Mutating a minibinder against a putative pterin-4-alpha-carbinolamine dehydratase

The target is a putative pterin-4-alpha-carbinolamine dehydratase from a Nitrososphaerota archaeon.

Target sequence: MSVVKLLTKAKIESELKELDGWKLDRDFITKTFEFKTFMAGIRFVNDVAQIAEEEEHHPDIHIRYTTIRLSIQTHSEGGVTEWDIGLARRIENFLHQNPVTMR

Starting binder sequence: GVLLEREIELNGRRYRVRLTRSGGILTLTIVGENQRLTLEAPDNEDQRRMLADAVPFIFHAVREYAGDLSPEDRARLRAALRAAKERLRRPQ

Here is the predicted structure of the unmutated complex.
Amino acid sequence: MSVVKLLTKAKIESELKELDGWKLDRDFITKTFEFKTFMAGIRFVNDVAQIAEEEEHHPDIHIRYTTIRLSIQTHSEGGVTEWDIGLARRIENFLHQNPVTMR
Amino acid sequence: GVLLEREIELNGRRYRVRLTRSGGILTLTIVGENQRLTLEAPDNEDQRRMLADAVPFIFHAVREYAGDLSPEDRARLRAALRAAKERLRRPQ
């Protein structure tokens, strides 16, 4: 078990400058993704689930038709840690490798 | 109001599958200890059919979250999601 600490707001905001579209919302980092079709969004959700399982860290996922909102925090700590930033970065890397998913 | 609610256990962890309708919006949630998946759509025939068609894909996403499931746990998850799918087909 690694020990992980809550990040300061300043640290979180600094990290988010490198993660386009991710914002701090209370104790979560969050980003909304838009898709051309409902099923494209569903495929993205399945890809995120696979990434989350590999990272052993999971986001909250909210699906509203073609709009997917991801919200990430470390629940045991009640806020944002490096694990949350890492997951967001991993998801963004996936999207850069698979740009058709966003369409 | 609550149209359907099922509580199931997968790999020793508790999950709740709930379908609600409020203000003309259908909401399907699958909530685990540290995981939440929420789908919202307007309550009309086309949107209900779209959500119902998505249920098999929701099953796969939840299975990824829950890890490897025994045949019994897979059956529990499938049954809960099938119930939600069938309830979505009814306009009331």
């Amino acid at each position: 078990m690694s020990v992980v600490k809550l990040l300061t707001k300043a640290k979180i905001e600094s990290e988010l400058k490198e993660l386009d579209g991710w914002k701090l919302d209370r104790d979560f980092i969050t980003k909304t993704f838009e898709f051309k079709t409902f099923m494209a969004g569903i495929r993205f959700v399945n890809d995120v689930a696979q990434i989350a399982e590999e990272e052993e860290h999971h986001p909250d996922i909210h699906i509203r038709y073609t709009t997917i909102r991801l919200s990430i925090q470390t629940h045991s700590e009640g806020g944002v840690t490096e694990w949350d930033i890492g997951l967001a970065r991993r998801i963004e890397n996936f999207l850069h490798q698979n740009p058709v998913t966003m369409r | 109001g609550v149209l359907l609610e099922r509580e199931i256990e997968l790999n020793g962890r508790r999950y709740r599958v709930r379908l609600t309708r409020s203000g003309g919006i259908l909401t399907l949630t699958i909530v685990g200890e540290n995981q939440r998946l929420t789908l919202e759509a307007p309550d009309n025939e086309d949107q209900r059919r779209m959500l119902a068609d998505a249920v098999p894909f929701i099953f796969h996403a939840v299975r990824e979250y829950a890890g490897d499931l025994s045949p019994e746990d897979r059956a529990r998850l499938r049954a809960a999601l099938r119930a939600a799918k069938e309830r979505l087909r009814r306009p009331q």

Every structure and every change in binding described here is a computational prediction rather than a measurement.

1. What does lysine do in place of the binder's Leu37, a strand 4 residue that grazes target Val45, Ile61 and Ile63? The mutant ranks far worse than the starting design, which remains the incumbent. It cannot be placed reliably on the target, plausibly because a charge is costly to bury among these nonpolar side chains.

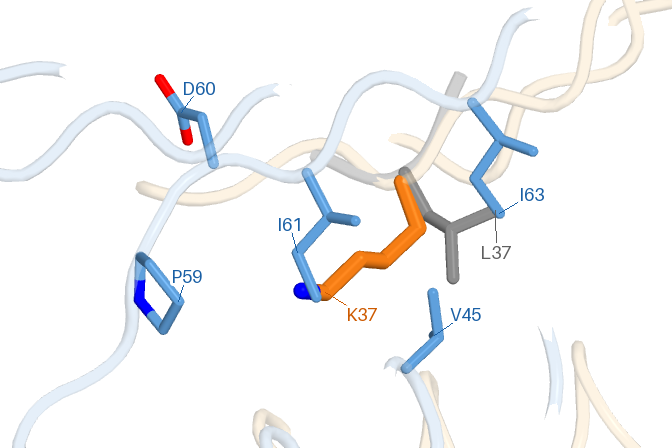
Lysine (orange) in place of binder Leu37 (gray), overlaid on the incumbent's pose, with target residues including Val45, Ile61 and Ile63 in blue. In every panel, a dashed line is a polar contact in that particular model; the text counts only contacts that most of the models share.

2. Leu51, in the binder's helix 1, makes no lasting contact with the target. How does glutamate fare in its place? Predicted binding is much weaker, so leucine stays. The bound arrangement is uncertain, and direct contacts do not explain the loss; the charge may disturb the binder's own packing.

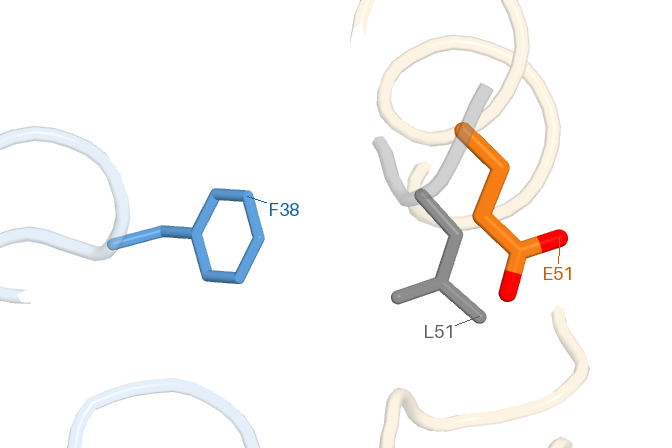
Glutamate in place of binder Leu51, overlaid on the incumbent's pose, with target Phe38.

3. Binder Thr38, in strand 4, forms backbone hydrogen bonds with target Ile61 and Ile63 and rests against target His62. What follows from asparagine in its place? This mutant underperforms in silico and is dropped, with no dependable pose. Asparagine favors strands less than threonine does, which could loosen the pairing between the two backbones.

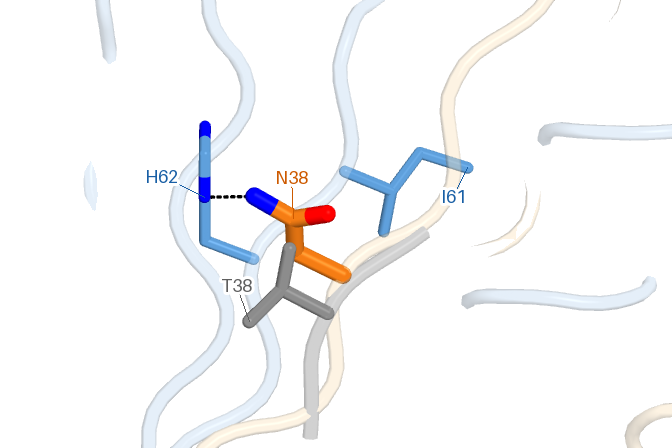
Asparagine in place of binder Thr38, with target Ile61 and His62.

4. How does methionine compare in place of binder Leu39, which leans on target Ile63 from strand 4? The ranking is essentially unchanged, and leucine is kept. Methionine touches target Phe38 as well as Ile63, but the extra reach brings no evident gain, suggesting that either nonpolar side chain serves.

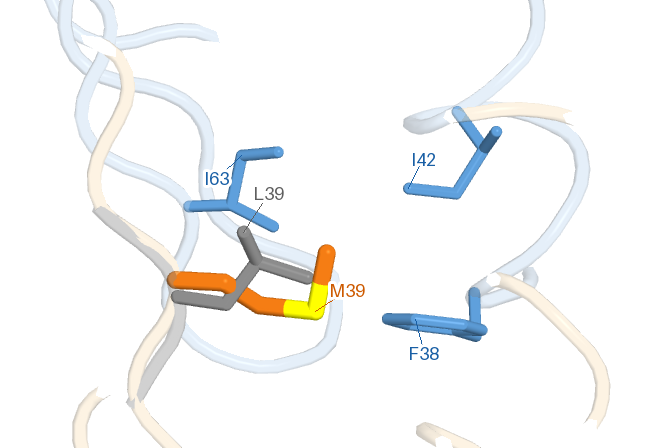
Methionine in place of binder Leu39, with target Phe38, Ile42 and Ile63.

5. Gln35, in a binder loop, lies against target His58. What is the effect of asparagine in its place? The mutant ranks about level with the incumbent, which stays. The His58 contact persists, so shortening this amide side chain seems to matter little.

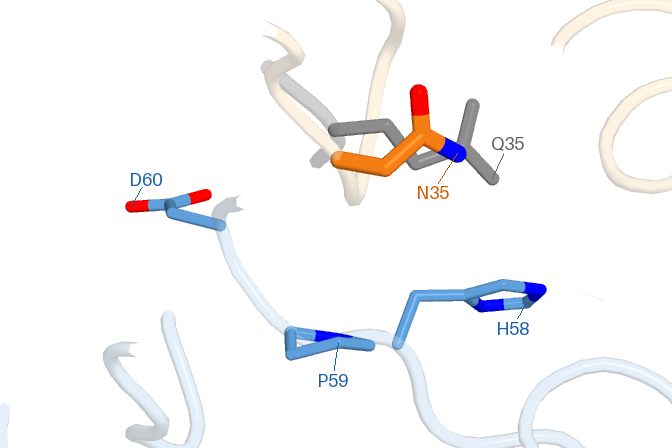
Asparagine in place of binder Gln35, with target His58, Pro59 and Asp60.

6. The binder's Tyr65, in helix 1, contacts target Ala49 and His58 and hydrogen-bonds to the backbone of target Pro59. What happens with glutamate in its place? The mutant is predicted to bind more weakly and is set aside. Its contacts are uncertain, but a carboxylate probably covers this partly nonpolar patch less well than a ring.

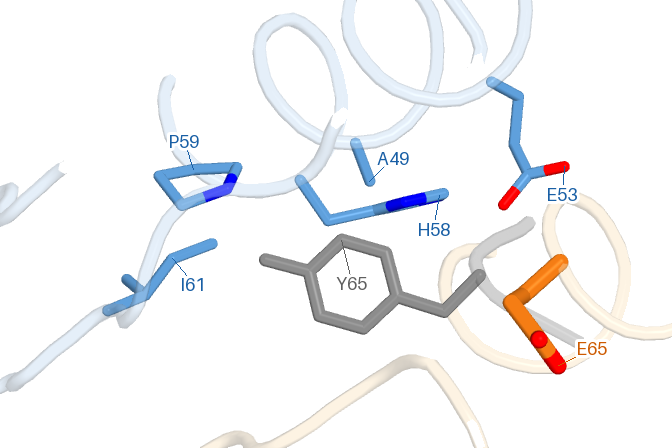
Glutamate in place of binder Tyr65, with target Ala49, Glu53, His58 and Pro59.

7. What about isoleucine in place of binder Arg36, which touches target Asp60 from strand 4 and pairs its backbone with target Ile61? It ranks worse, leaving the incumbent unchanged. No reliable pose emerges; a wholly nonpolar side chain may be a poor neighbor for the acidic Asp60.

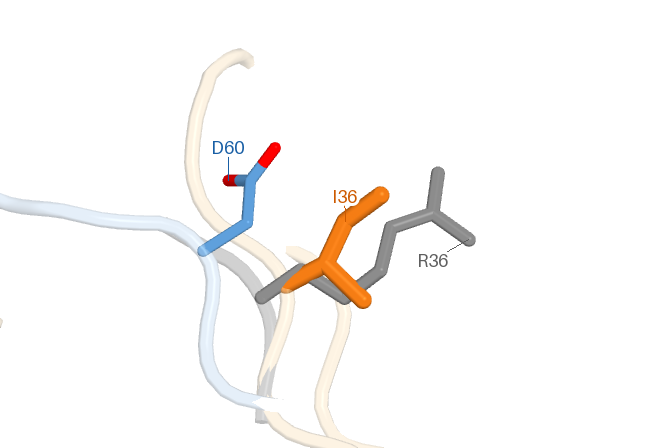
Isoleucine in place of binder Arg36, with target Asp60.

8. Suppose the binder takes histidine in place of both Arg36 and Leu37, and arginine in place of both Glu40 and Glu64. Arg36 meets target Asp60 and Ile61, Leu37 brushes target Val45, Ile61 and Ile63, Glu40 hydrogen-bonds to target His62 and Ile63, and Glu64 touches target Ala49 from helix 1. How does the combination fare? It underperforms badly in silico and is discarded. No trustworthy complex results. Altering so much of strand 4 may spoil its pairing, though no single mutation can be blamed.

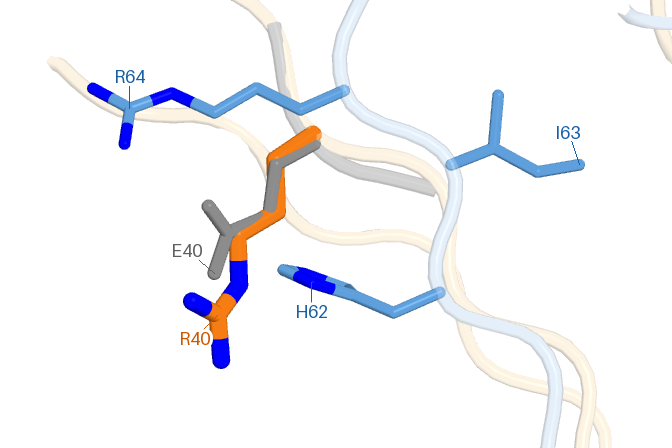
Arginine in place of binder Glu40, overlaid on the incumbent's pose, with target His62, Ile63 and Arg64.

9. Binder Glu40, in strand 4, lies against target His62, hydrogen-bonds to it, and pairs its backbone with target Ile63. What does leucine do in its place? Predicted binding weakens, so glutamate remains. The new pose is unclear, but leucine's side chain cannot form hydrogen bonds, and losing the one to His62 is a likely cost.

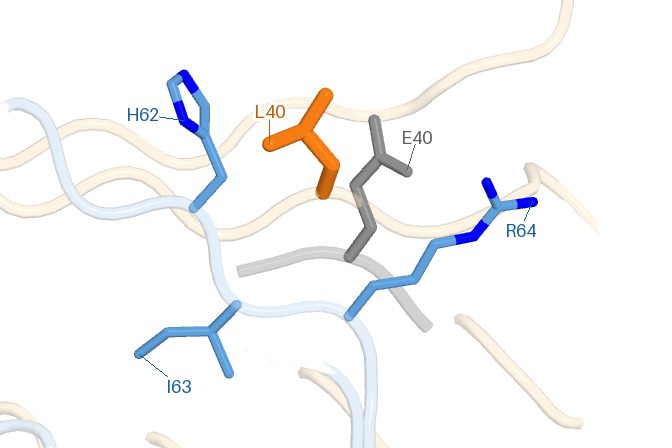
Leucine in place of binder Glu40, with target His62, Ile63 and Arg64.

10. What comes of methionine in place of binder Ala54, which sits against target Phe38 from helix 1? The mutant ranks worse and is not kept. It has no well-defined placement, perhaps because the helix approaches Phe38 too closely to admit a long side chain.

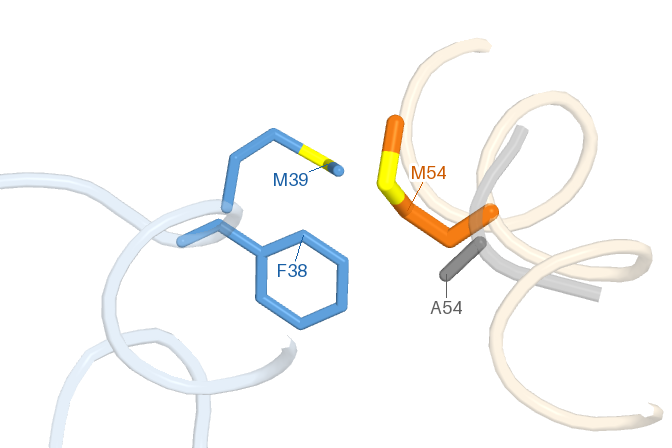
Methionine in place of binder Ala54, with target Phe38 and Met39.

11. How does histidine fare in place of binder Leu39, the strand 4 neighbor of target Ile63? The mutant is predicted to bind far more weakly, and leucine stays. Its contacts cannot be assigned reliably. Since methionine is tolerated here, histidine's polarity or rigid ring is the probable difficulty.

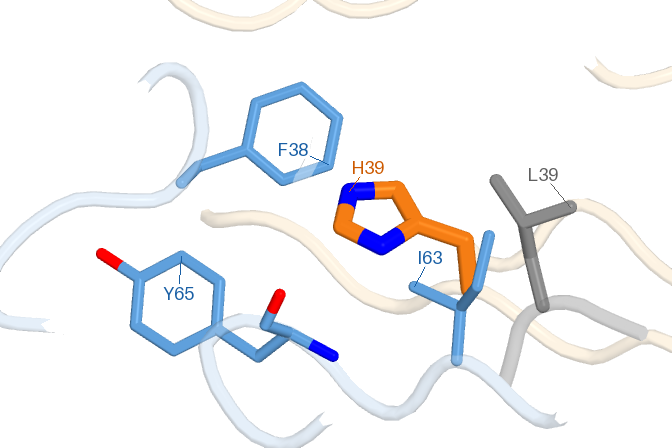
Histidine in place of binder Leu39, with target Phe38, Ile63 and Tyr65.

12. Consider a binder with phenylalanine in place of Asn34, arginine in place of Glu40, methionine in place of Ile58 and tryptophan in place of Tyr65. Loop residue Asn34 skims target His58 and His75, and Glu40 engages target His62 and Ile63. In helix 1, Ile58 has no persistent target partner, while Tyr65 meets target Ala49, His58 and Pro59. Where does this mutant rank? Far worse than the incumbent, so none of its mutations is kept. The pose is unresolved. Arginine at binder position 40, shared with mutant 8, might be repelled by target Arg64, but neither mutant isolates it.

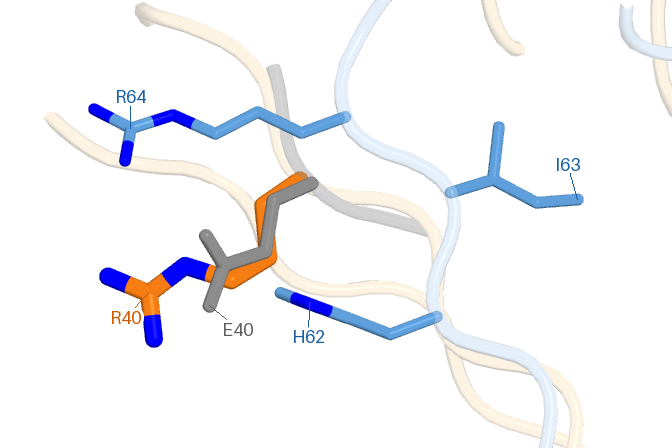
Arginine in place of binder Glu40, superimposed on the incumbent's pose, with target His62, Ile63 and Arg64.

13. What does tryptophan do in place of binder Gln35, the loop residue beside target His58? It outperforms the incumbent in silico by a wide margin and is carried forward. Tryptophan still lies against His58. Elsewhere, binder Asn34 and Arg36 gain backbone hydrogen bonds to target His75 and Asp60, respectively, and binder Glu64 reaches target Gln50. The broad indole ring probably covers the histidine better than either amide and may steady the loop.

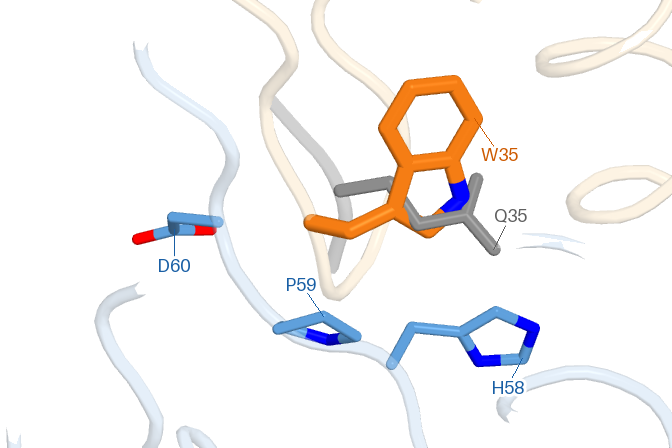
Tryptophan in place of binder Gln35, with target His58, Pro59 and Asp60.

14. Binder Tyr65 touches target Ala49 and His58 and hydrogen-bonds to the backbone of target Pro59. What happens with phenylalanine in its place? The mutant is predicted to bind more tightly and becomes the incumbent. The hydrogen bond is gone, and the ring nestles among target Ala49, Ala52, His58, Pro59 and Ile61. Nonpolar fit appears to matter more here than the hydroxyl.

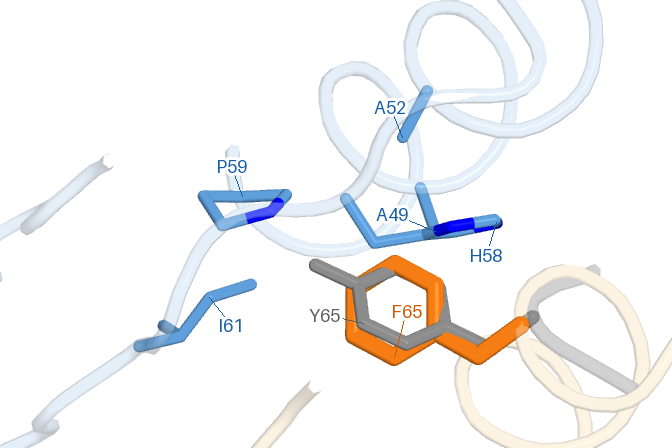
Phenylalanine in place of binder Tyr65, with target Ala49, Ala52, His58, Pro59 and Ile61.

15. And methionine in place of binder Phe65, whose ring meets target Ala49, Ala52, His58, Pro59 and Ile61? This mutant ranks better and takes over as incumbent. Methionine keeps the contacts with Ala49, His58 and Ile61 and adds a backbone hydrogen bond to His58, while binder Arg36 and Leu37 settle against target Asp60 and Ile61, respectively. A flexible nonpolar chain may let the neighboring strand seat more closely.

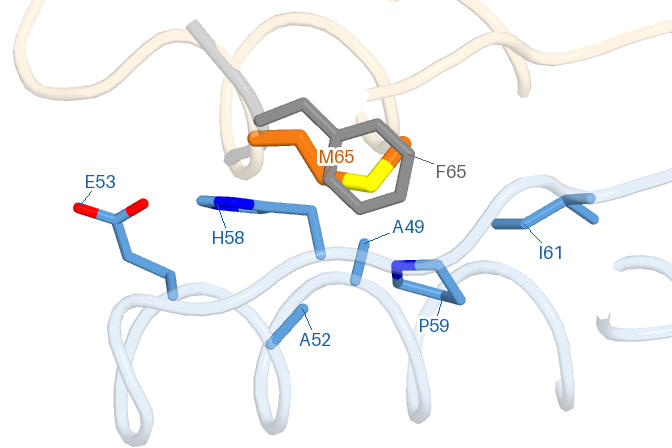
Methionine in place of binder Phe65, with target Ala49, Ala52, His58, Pro59 and Ile61.

16. Met50, in the binder's helix 1, rests on the target's Phe38 and Tyr65. What is the effect of lysine in its place? The mutant underperforms in silico, and methionine stays. Lysine retains Phe38 but loses the target's Tyr65, suggesting that a charged tip suits this aromatic patch less well.

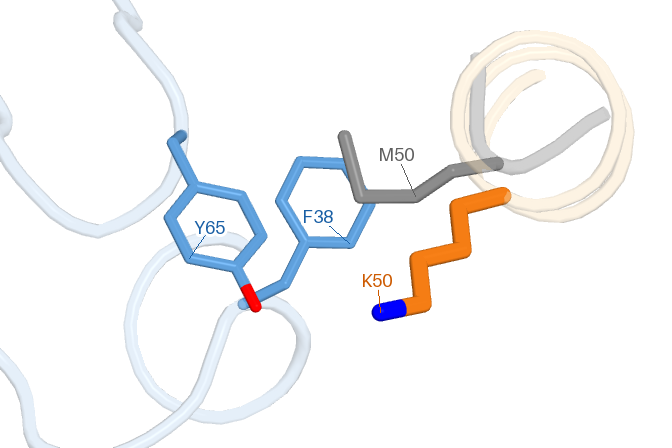
Lysine in place of binder Met50, with target Phe38 and Tyr65.

17. How does tryptophan fare in place of binder Met50, against the same target Phe38 and Tyr65? Weaker binding is predicted, so the incumbent stands. Tryptophan touches both rings, so the contacts do not explain the result; its rigid bulk may simply fit less comfortably.

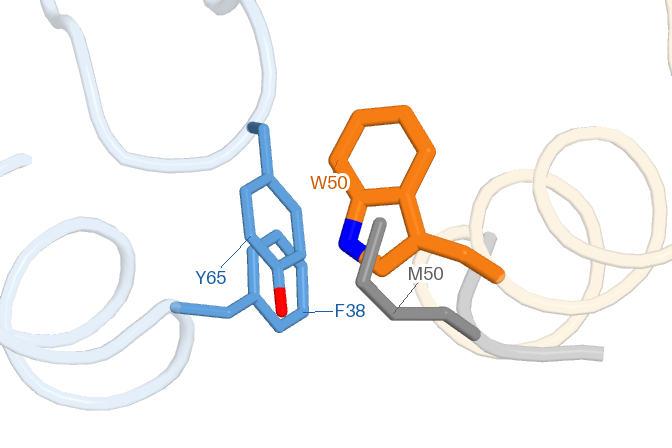
Tryptophan in place of binder Met50, with target Phe38 and Tyr65.

18. Suppose the binder has threonine in place of both Arg36 and Glu64, aspartate in place of Phe57 and valine in place of Ala84. Arg36 engages target Asp60 and Ile61. From helix 1, Phe57 covers target Met39 and Ile42 and Glu64 touches target Ala49, while Ala84 in helix 2 has no stable target contact. How does this combination compare? It ranks better and becomes the incumbent. Binder Thr36 keeps the backbone hydrogen bonds but no longer leans on target Asp60. Binder Asp57 loses target Met39, retains Ile42 and makes a backbone hydrogen bond to target Asn46. Binder Thr64 touches target Ala49 and Gln50, and Val84 finds no steady partner. Binder Ala61 now rests against target Asn46 as binder His60 leaves it, and binder Met65 loses target Ile61. Helix 1 may have shifted favorably, but no single mutation can be credited.

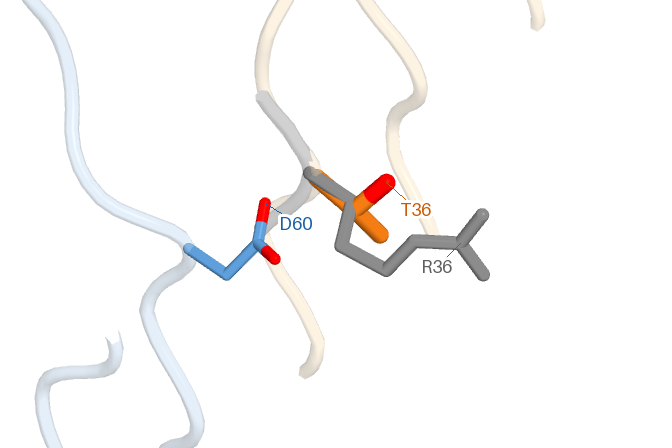
Threonine in place of binder Arg36, with target Asp60.

Mutant 18 is the best design overall, with a confidently modelled interface, and is predicted to bind far more tightly than the starting design. It carries Trp35, Thr36, Asp57, Thr64, Met65 and Val84.

Final binder sequence: GVLLEREIELNGRRYRVRLTRSGGILTLTIVGENWTLTLEAPDNEDQRRMLADAVPDIFHAVRTMAGDLSPEDRARLRAALRAVKERLRRPQ

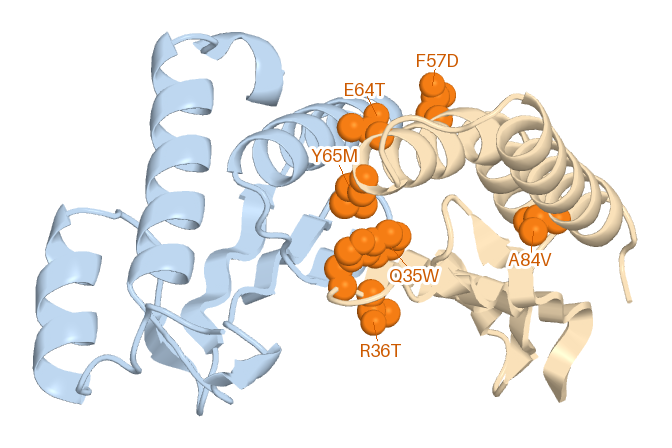
The final complex, with the target pale blue, the binder pale orange and side chains that differ from the start as orange spheres.

Against this target, the predictions favor a binder strand that pairs with the backbone of target Ile61 and Ile63. Along that strand they prefer leucine at 37, threonine at 38, leucine or methionine at 39, and glutamate at 40 to hydrogen-bond with target His62. Binder position 36, beside target Asp60, accommodates arginine or, in combination with other mutations, threonine.

Around target His58, they favor a large aromatic side chain at binder position 35 and a nonpolar one at 65, where methionine ranks above phenylalanine and phenylalanine above tyrosine. Against target Phe38, they prefer the binder's flexible Met50 and small Ala54. Binder Asp57, Ile58, Ala61 and Thr64 line the target helix from Ile42 to Gln50, though their separate contributions are untested.

The predictions disfavor charge at binder positions 37, 50, 51 and 65, at least as tried, along with histidine at 39, asparagine at 38, purely aliphatic side chains at 36 and 40, and added bulk at 50 and 54.